# A nanobody against a DUF2249 domain-containing protein from Terasakiella

Target sequence: MMSLYNENGPCDGKIPNDWNLPELSDLIKITSNCVQIDLRHQSAPTPLVATLKILDQLNSDQYFEGYYPKMPMHLFSHLQEEAWAWDVVEQNDQGIRLRIYREGHKP

Starting nanobody, numbered sequentially along the chain: QVQLVESGGGLVQAEGSLRLSCLVSGDNFDDVVLGWYRQAPGKQREFVARIYDEDFFKYADSVRGRFTISKDNSKKTLYLQMGSLQPEDTAVYYCRLFGDGGYWGQGTQVTVSS

A model of the two together, with the target as the first chain:
């Protein structure tokens, strides 16, 4: 962990990306340009905080998918205020998969 | 129940500085995400800055390098230190607590004259 950085200099720029979520980094998966996290086993306020932190750090070509134990009602006003759009990709007994992307950039 | 009260707005000349405060009362302050937004006349409200904890912040591109967000947990107060102010920074500034989307302050007016 601490010795993972290239010691040859800062121009390398390769550092681990924990999304400022070191305790949840095991749950974050990146496939192509989709950043995913399974938050179904986290209690409030972690699902909201984790979602916000990832959204604040997305590259312009990335989108987000979060898995939640129930509809994250507290999130939606934030998404509207900051030009995010979303789709409910899956909703069943196991939870809700929400896809979040920048307005006008539906993946 | 949460209440947010902004203060510190006023009239300032271009290149000046101002510090806004937002007193948060009622609920748990330590674990909440807090931020500043602003709304100029005839424009949509826009994001200014957000603070998660002492080592993670987000700034709008238009204010990065000029504004500093901070908080004091013992005083339950959110701050926005604004430097190098320009007329384009003129707006009502709002404090926000993230959580249920309805927690906004009433706003404080900042007017930057040229």
């Amino acid at each position: 962990m601490m010795s993972l950085y290239n010691e040859n200099g800062p121009c390398d720029g390769k550092i681990p990306n924990d999304w400022n979520l070191p305790e949840l980094s095991d749950l974050i998966k990146i496939t192509s340009n989709c950043v995913q996290i399974d938050l179904r086993h986290q209690s409030a306020p972690t699902p909201l905080v984790a979602t916000l932190k990832i959204l604040d750090q997305l590259n312009s070509d990335q989108y987000f998918e979060g898995y939640y134990p129930k509809m994250p009602m507290h999130l939606f006003s934030h998404l509207q205020e900051e030009a995010w759009a979303w789709d409910v990709v899956e909703q069943n007994d196991q939870g809700i998969r929400l896809r979040i992307y920048r307005e006008g950039h539906k993946p | 129940q949460v209440q947010l009260v902004e203060s510190g707005g006023g009239l300032v000349q271009a290149e000046g500085s101002l510090r806004l405060s937002c007193l948060v009362s009622g609920d748990n302050f330590d674990d909440v995400v807090l931020g500043w937004y602003r709304q100029a006349p005839g424009k949509q409200r826009e994001f200014v800055a957000r603070i998660y904890d002492e080592d993670f912040f987000k700034y709008a591109d238009s204010v990065r390098g000029r504004f500093t967000i901070s908080k004091d947990n013992s005083k339950k107060t959110l701050y926005l230190q604004m430097g190098s102010l320009q007329p384009e920074d003129t707006a009502v500034y709002y404090c926000r607590l993230f959580g249920d989307g309805g927690y906004w302050g009433q706003g404080t007016q900042v007017t930057v004259s040229s």

All structures and binding outcomes here are computed predictions, and none comes from an experiment.

## F to I at position 56

In the starting design, the first parent, the binder's CDR2 residue F56 rests against target N20, K53 and Q57. With isoleucine in its place, predicted engagement with the target fades. I56 reaches only N20, and binder D100 loses touch with target H74. The shorter, branched side chain probably cannot cover the surface that the flat ring spans.

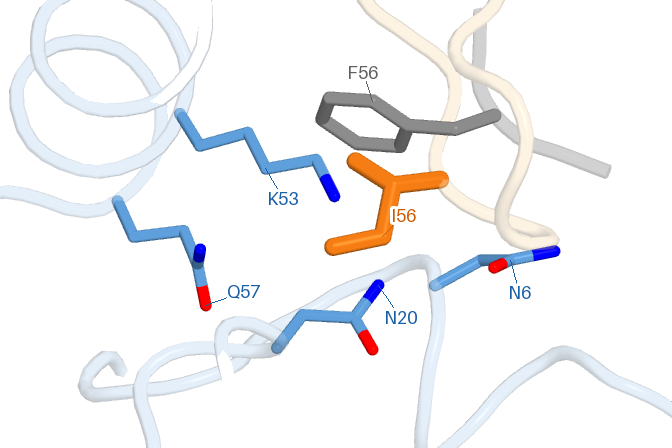
F to I at position 56 near target N20, K53 and Q57, with the old side chain gray, the new one orange and target residues blue. Throughout, dashed lines are the polar contacts of just the one model drawn; the text counts only contacts that most of the models share.

## D to Y at position 100

The binder's D100, in CDR3, lies against target H74. Predicted binding after the change to tyrosine is better than the parent's, and this variant becomes the parent. Y100 settles against target A44 and P45, while binder F98 gains target L48 and binder K58 forms a salt bridge with target D56. An aromatic ring plausibly suits the nonpolar alanine and proline better than a carboxylate would.

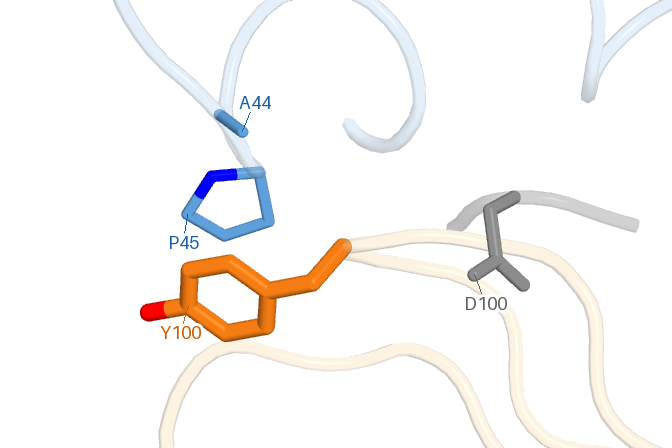
D to Y at position 100 beside target A44 and P45, with the old binder laid onto the new pose.

## V to Y at position 32

The binder's V32, in CDR1, has no lasting contact with the target. The modelled interaction of the tyrosine variant loses strength against the parent. Y32 finds no partner either, and binder F98 and Y100 lose target L48 and P45, respectively. In this parent, the added bulk may disturb the neighboring CDR3.

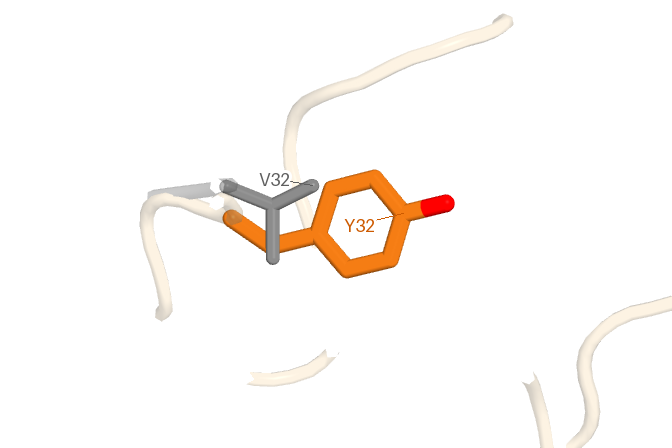
V to Y at position 32, with no target residue close enough to be drawn.

## F to I at position 56, alongside Y100

In the parent carrying Y100, binder F56 still covers target N20, K53 and Q57. In terms of predicted binding, isoleucine is a step backward. Again only the N20 contact survives. No other contact is lost this time, which points to the ring's own packing as the likely cause.

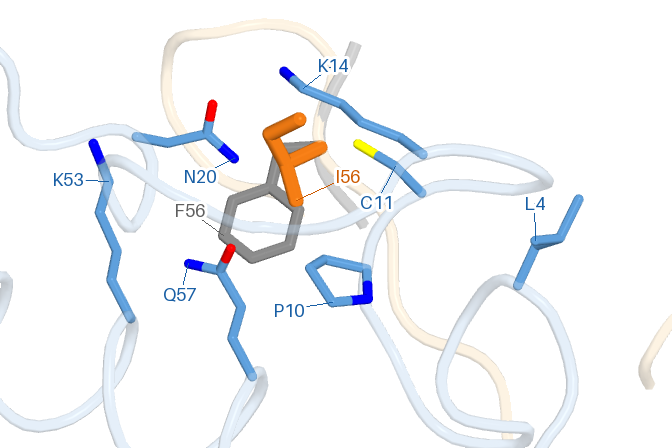
F to I at position 56, with target residues including N20, K53 and Q57.

## K to S at position 58

The binder's K58, in CDR2, lies along target D56 and forms a salt bridge with it, though it also sits near the like charge of target R102. For the serine variant, computed association is strongly disfavored relative to the parent. S58 still touches D56 but cannot pair with its charge, and binder V33 and F98 lose target L52 and L48, respectively. Lysine's reach and charge seem to outweigh any repulsion from R102.

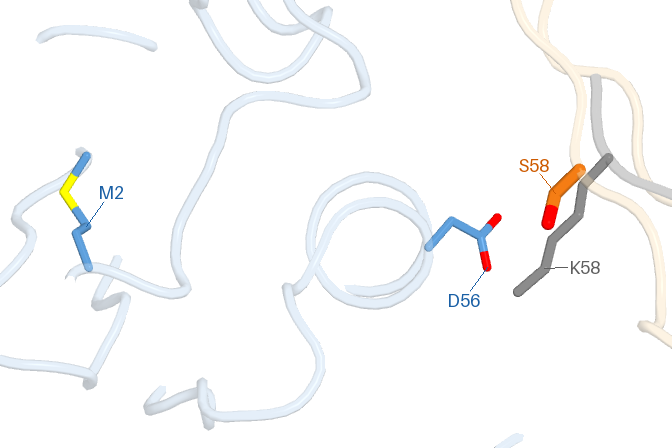
K to S at position 58, with target M2 and D56.

## R to Y at position 50 and D to N at position 53

Both edits fall in CDR2, where binder R50 forms salt bridges with target D56 and E82, and binder D53 only grazes target N20 and K53. Together they read as a large loss for predicted binding. The variant cannot be placed reliably on the target, so its contacts are unknown. Removing a positive charge held between acidic residues is the likelier cause, but neither edit is tested alone.

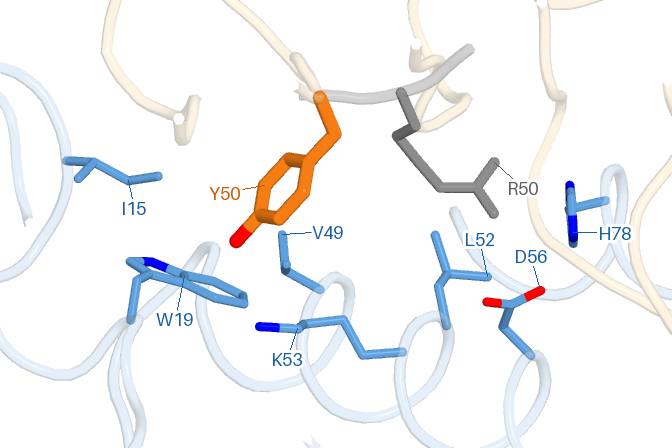
R to Y at position 50, with target residues including L52, K53, D56 and H78.

## G to A at position 101

The binder's G101, in CDR3, brushes target L48 and H74. With alanine here, modelled engagement weakens. A101 keeps only a faint contact with H74, the binder shifts on the target, and its Y100 leaves target P45. The loop may need glycine's backbone freedom, or may have no room for a side chain.

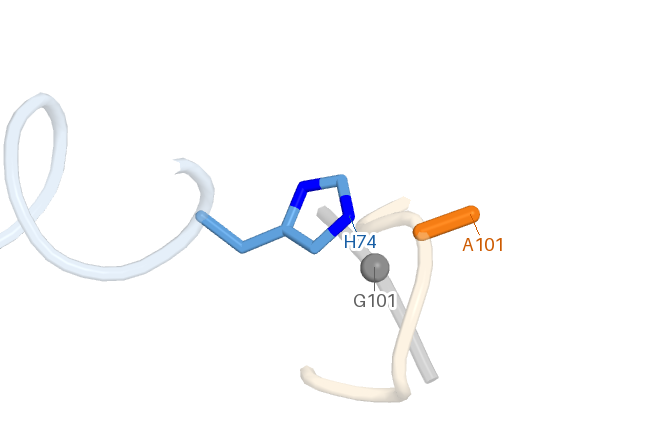
G to A at position 101 beside target H74.

## D to I at position 31 and E to D at position 54

The binder's D31, in CDR1, touches target P45, whereas its E54, in CDR2, has no steady partner. Predicted binding after both edits is better than the parent's, and both are carried forward.

I31 makes no lasting contact, but D54 forms a salt bridge with target K53. Binder V32 now meets target P45 and V49, and framework Y37 packs against target E82. In exchange, binder V33 loses target V49, binder Y52 stops packing against target D56, and binder K58 loses its salt bridge. The shorter acid may place its charge better, although the gain cannot be assigned to either edit.

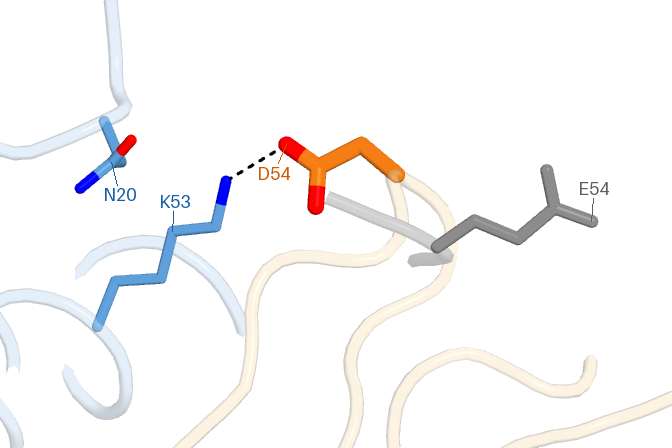
E to D at position 54 near target N20 and K53, with the old binder laid onto the new pose.

## V to Y at position 32 and F to I at position 56

Binder V32 now sits against target P45 and V49, and binder F56 against target N20, K53 and Q57. The doubly edited variant's computed interaction is far weaker than the parent's. Y32 retains only P45, I56 retains only N20, and the backbone of binder G101 loses a hydrogen bond to target H74. Thinner packing in CDR1 and CDR2 at once may explain the size of the drop.

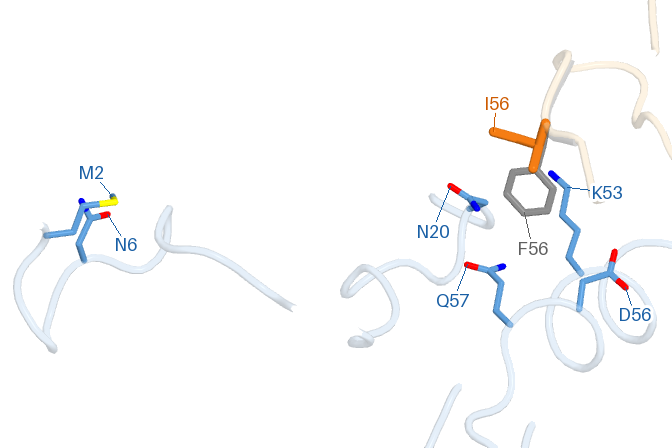
F to I at position 56, shown with target residues including N20, K53, D56 and Q57.

## F to I at position 56 and K to A at position 58

Beside the F56 ring and its usual partners, binder K58 lies along target D56 and hydrogen-bonds to its backbone. For predicted binding, replacing both is a long step backward. I56 holds only N20, and A58 touches D56 without the hydrogen bond. The binder shifts, its V33 losing target L52 and its R96 gaining a hydrogen bond to target H78. As with serine, a short side chain at 58 seems a poor substitute, even where lysine makes no salt bridge.

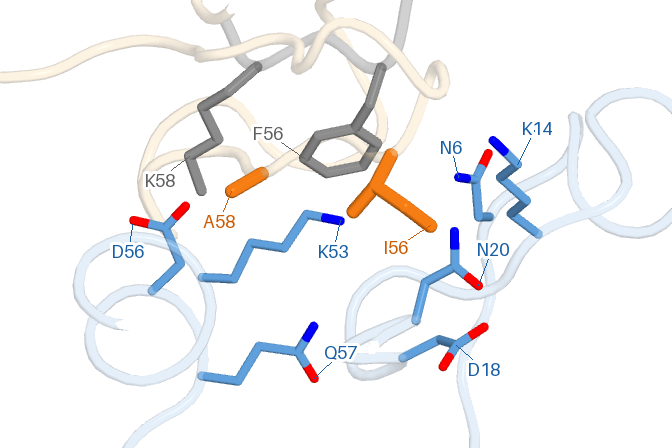
F to I at position 56 and K to A at position 58, with target residues including N20, K53, D56 and Q57.

## D to S at position 53 and G to D at position 102

Neither binder D53, in CDR2, nor binder G102, in CDR3, touches the target consistently in this parent. With both edits, modelled association is disfavored. S53 remains free and D102 skims target S77. The pose moves, giving binder R96 a salt bridge with target E81 but pulling binder V32 off target P45 and V49 and loosening binder Y37 against target E82. The new charge pair apparently does not repay the lost packing.

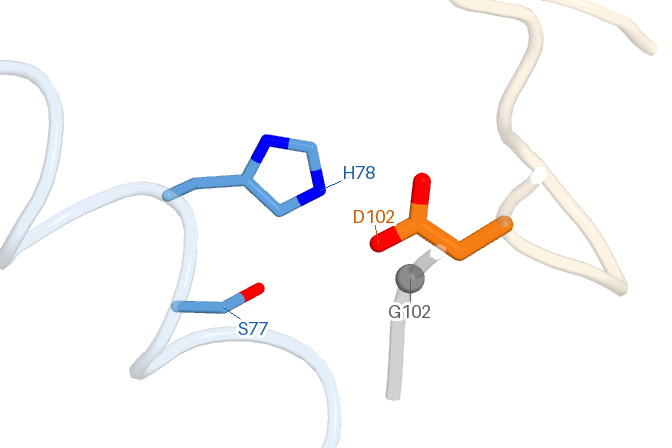
G to D at position 102 near target S77 and H78.

## Y to L at position 52 and F to W at position 56

The binder's Y52, in CDR2, lies across target V49, L52 and K53, hydrogen-bonding to the backbone of the latter two and to D56. Binder F56 covers target N20, K53 and Q57. On the computed evidence, the pair of edits is a loss for binding.

W56 keeps those partners, adds target G9 and P10, and hydrogen-bonds to target D56. Leucine at 52, however, touches only K53. The pose shifts, and although binder R50 and F57 gain contacts, binder V32 and V33 lose nonpolar partners and Y37 loses its hydrogen bond to target E82. Losing tyrosine's ring and hydroxyl may outweigh what tryptophan adds, but the effects are not separated.

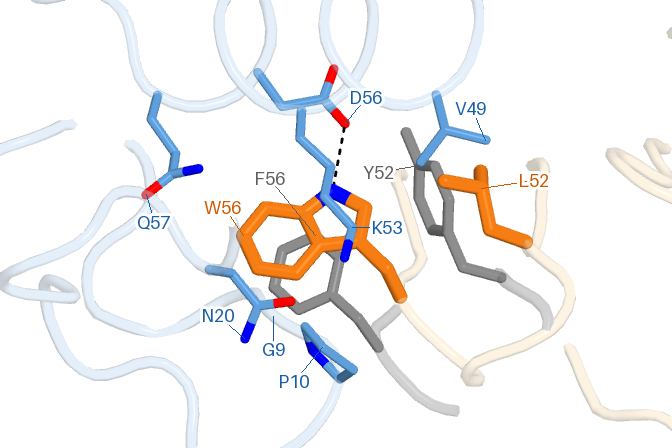
Y to L at position 52 and F to W at position 56, with target residues including G9, P10, V49, K53 and D56.

## F to N at position 56

Here binder F56, spanning target N20, K53 and Q57, gives way to a small amide. The variant's predicted engagement fades. N56 touches only N20, and binder Y37 packs less well against target E82. Polar asparagine fails to cover the same surface as nonpolar isoleucine does, suggesting that size and shape matter here.

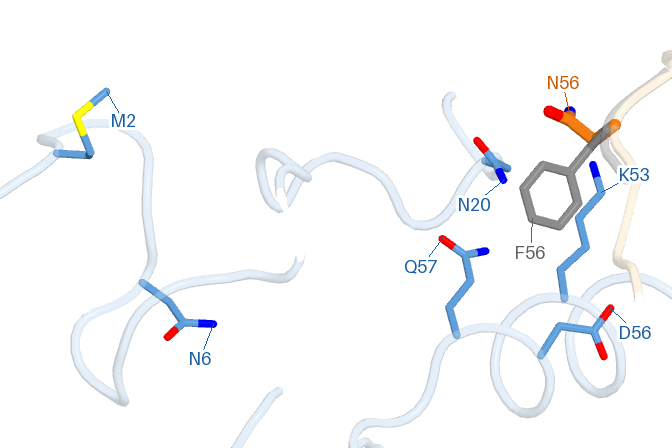
F to N at position 56 among target residues including N20, K53 and Q57.

## N to I at position 28 and F to I at position 56

Binder N28, in CDR1, has no steady partner, while binder F56 has its usual ones. Modelled binding with isoleucine at both sites is worse than the parent's. I28 stays clear of the target, and I56 gives up target K53 and Q57. The missing ring is probably enough to explain the result.

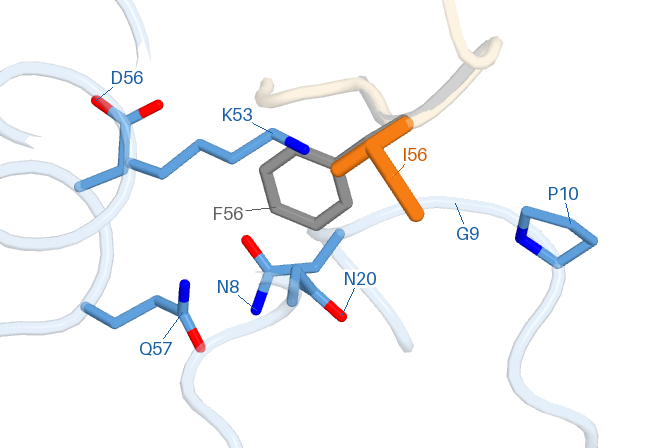
F to I at position 56, near target residues including P10, N20, K53 and Q57.

## D to S at position 54 and G to S at position 101

Binder D54 pairs with the charge of target K53, and the backbone of binder G101 hydrogen-bonds to target H74. With serine at both positions, the computed interaction loses strength. S54 trades the salt bridge for hydrogen bonds to target N20 and K53, and S101 only brushes H74. Either edit could be responsible, and the second echoes the result with alanine at 101.

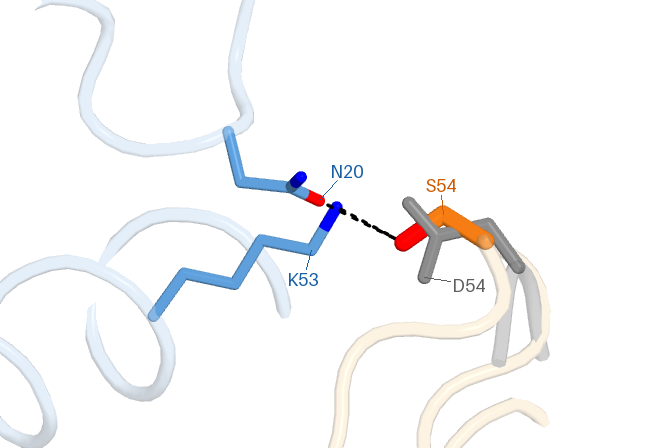
D to S at position 54 beside target N20 and K53.

## V to Y at position 32 and F to T at position 57

Binder V32 touches target P45 and V49, while binder F57, in CDR2, has no lasting contact. In terms of predicted binding, these edits are an improvement, and both are kept. Y32 rests on P45 alone and T57 has no partner, so the contacts do not explain the gain. Tyrosine at 32 fared worse alone in an earlier parent, and its value may depend on the surrounding sequence.

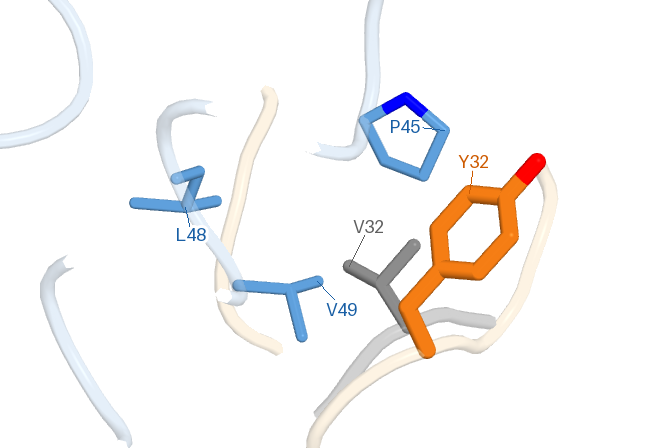
V to Y at position 32 near target P45, L48 and V49.

## The final design

This last variant is the best overall, with a confidently modelled interface and predicted binding far better than at the start. It carries I31, Y32, D54, T57 and Y100.

Final sequence: QVQLVESGGGLVQAEGSLRLSCLVSGDNFDIYVLGWYRQAPGKQREFVARIYDDDFTKYADSVRGRFTISKDNSKKTLYLQMGSLQPEDTAVYYCRLFGYGGYWGQGTQVTVSS

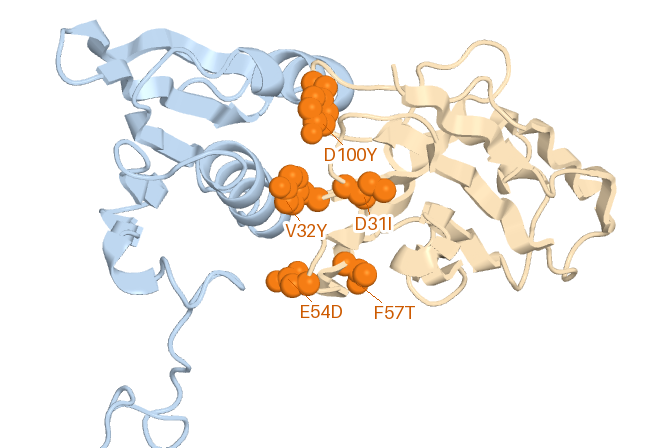
The whole final complex, with the target pale blue, the binder pale orange and side chains that differ from the start as orange spheres.

## What the target wants from a binder

The predictions favor a CDR2 that combines aromatic rings with complementary charges. On the binder, Y52 lies across target V49, L52 and K53 while making hydrogen bonds, and F56 spans target N20, K53 and Q57. Positive R50 bridges target D56 and E82, the long K58 reaches the backbone of target D56, and acidic D54 meets target K53. The evidence is firmest for F56 and K58, since 50, 52 and 54 change only alongside other positions.

The nonpolar patch around target P45 and L52 is met by binder Y32, V33 and F98. Tyrosine is favored over aspartate at 100, though it holds no steady contact in the final model, and glycine at 101 lets the backbone approach target H74. Binder R96 hydrogen-bonds to target S77, and framework Y37, R45, F47 and W104 gather around target E81 and E82, but these positions are untested.

The predictions disfavor smaller side chains at 56 or 58, any of the side chains tried at 101, and paired edits that remove R50, Y52 or D54. They also caution against edits that gain new contacts while pulling the binder off its existing packing.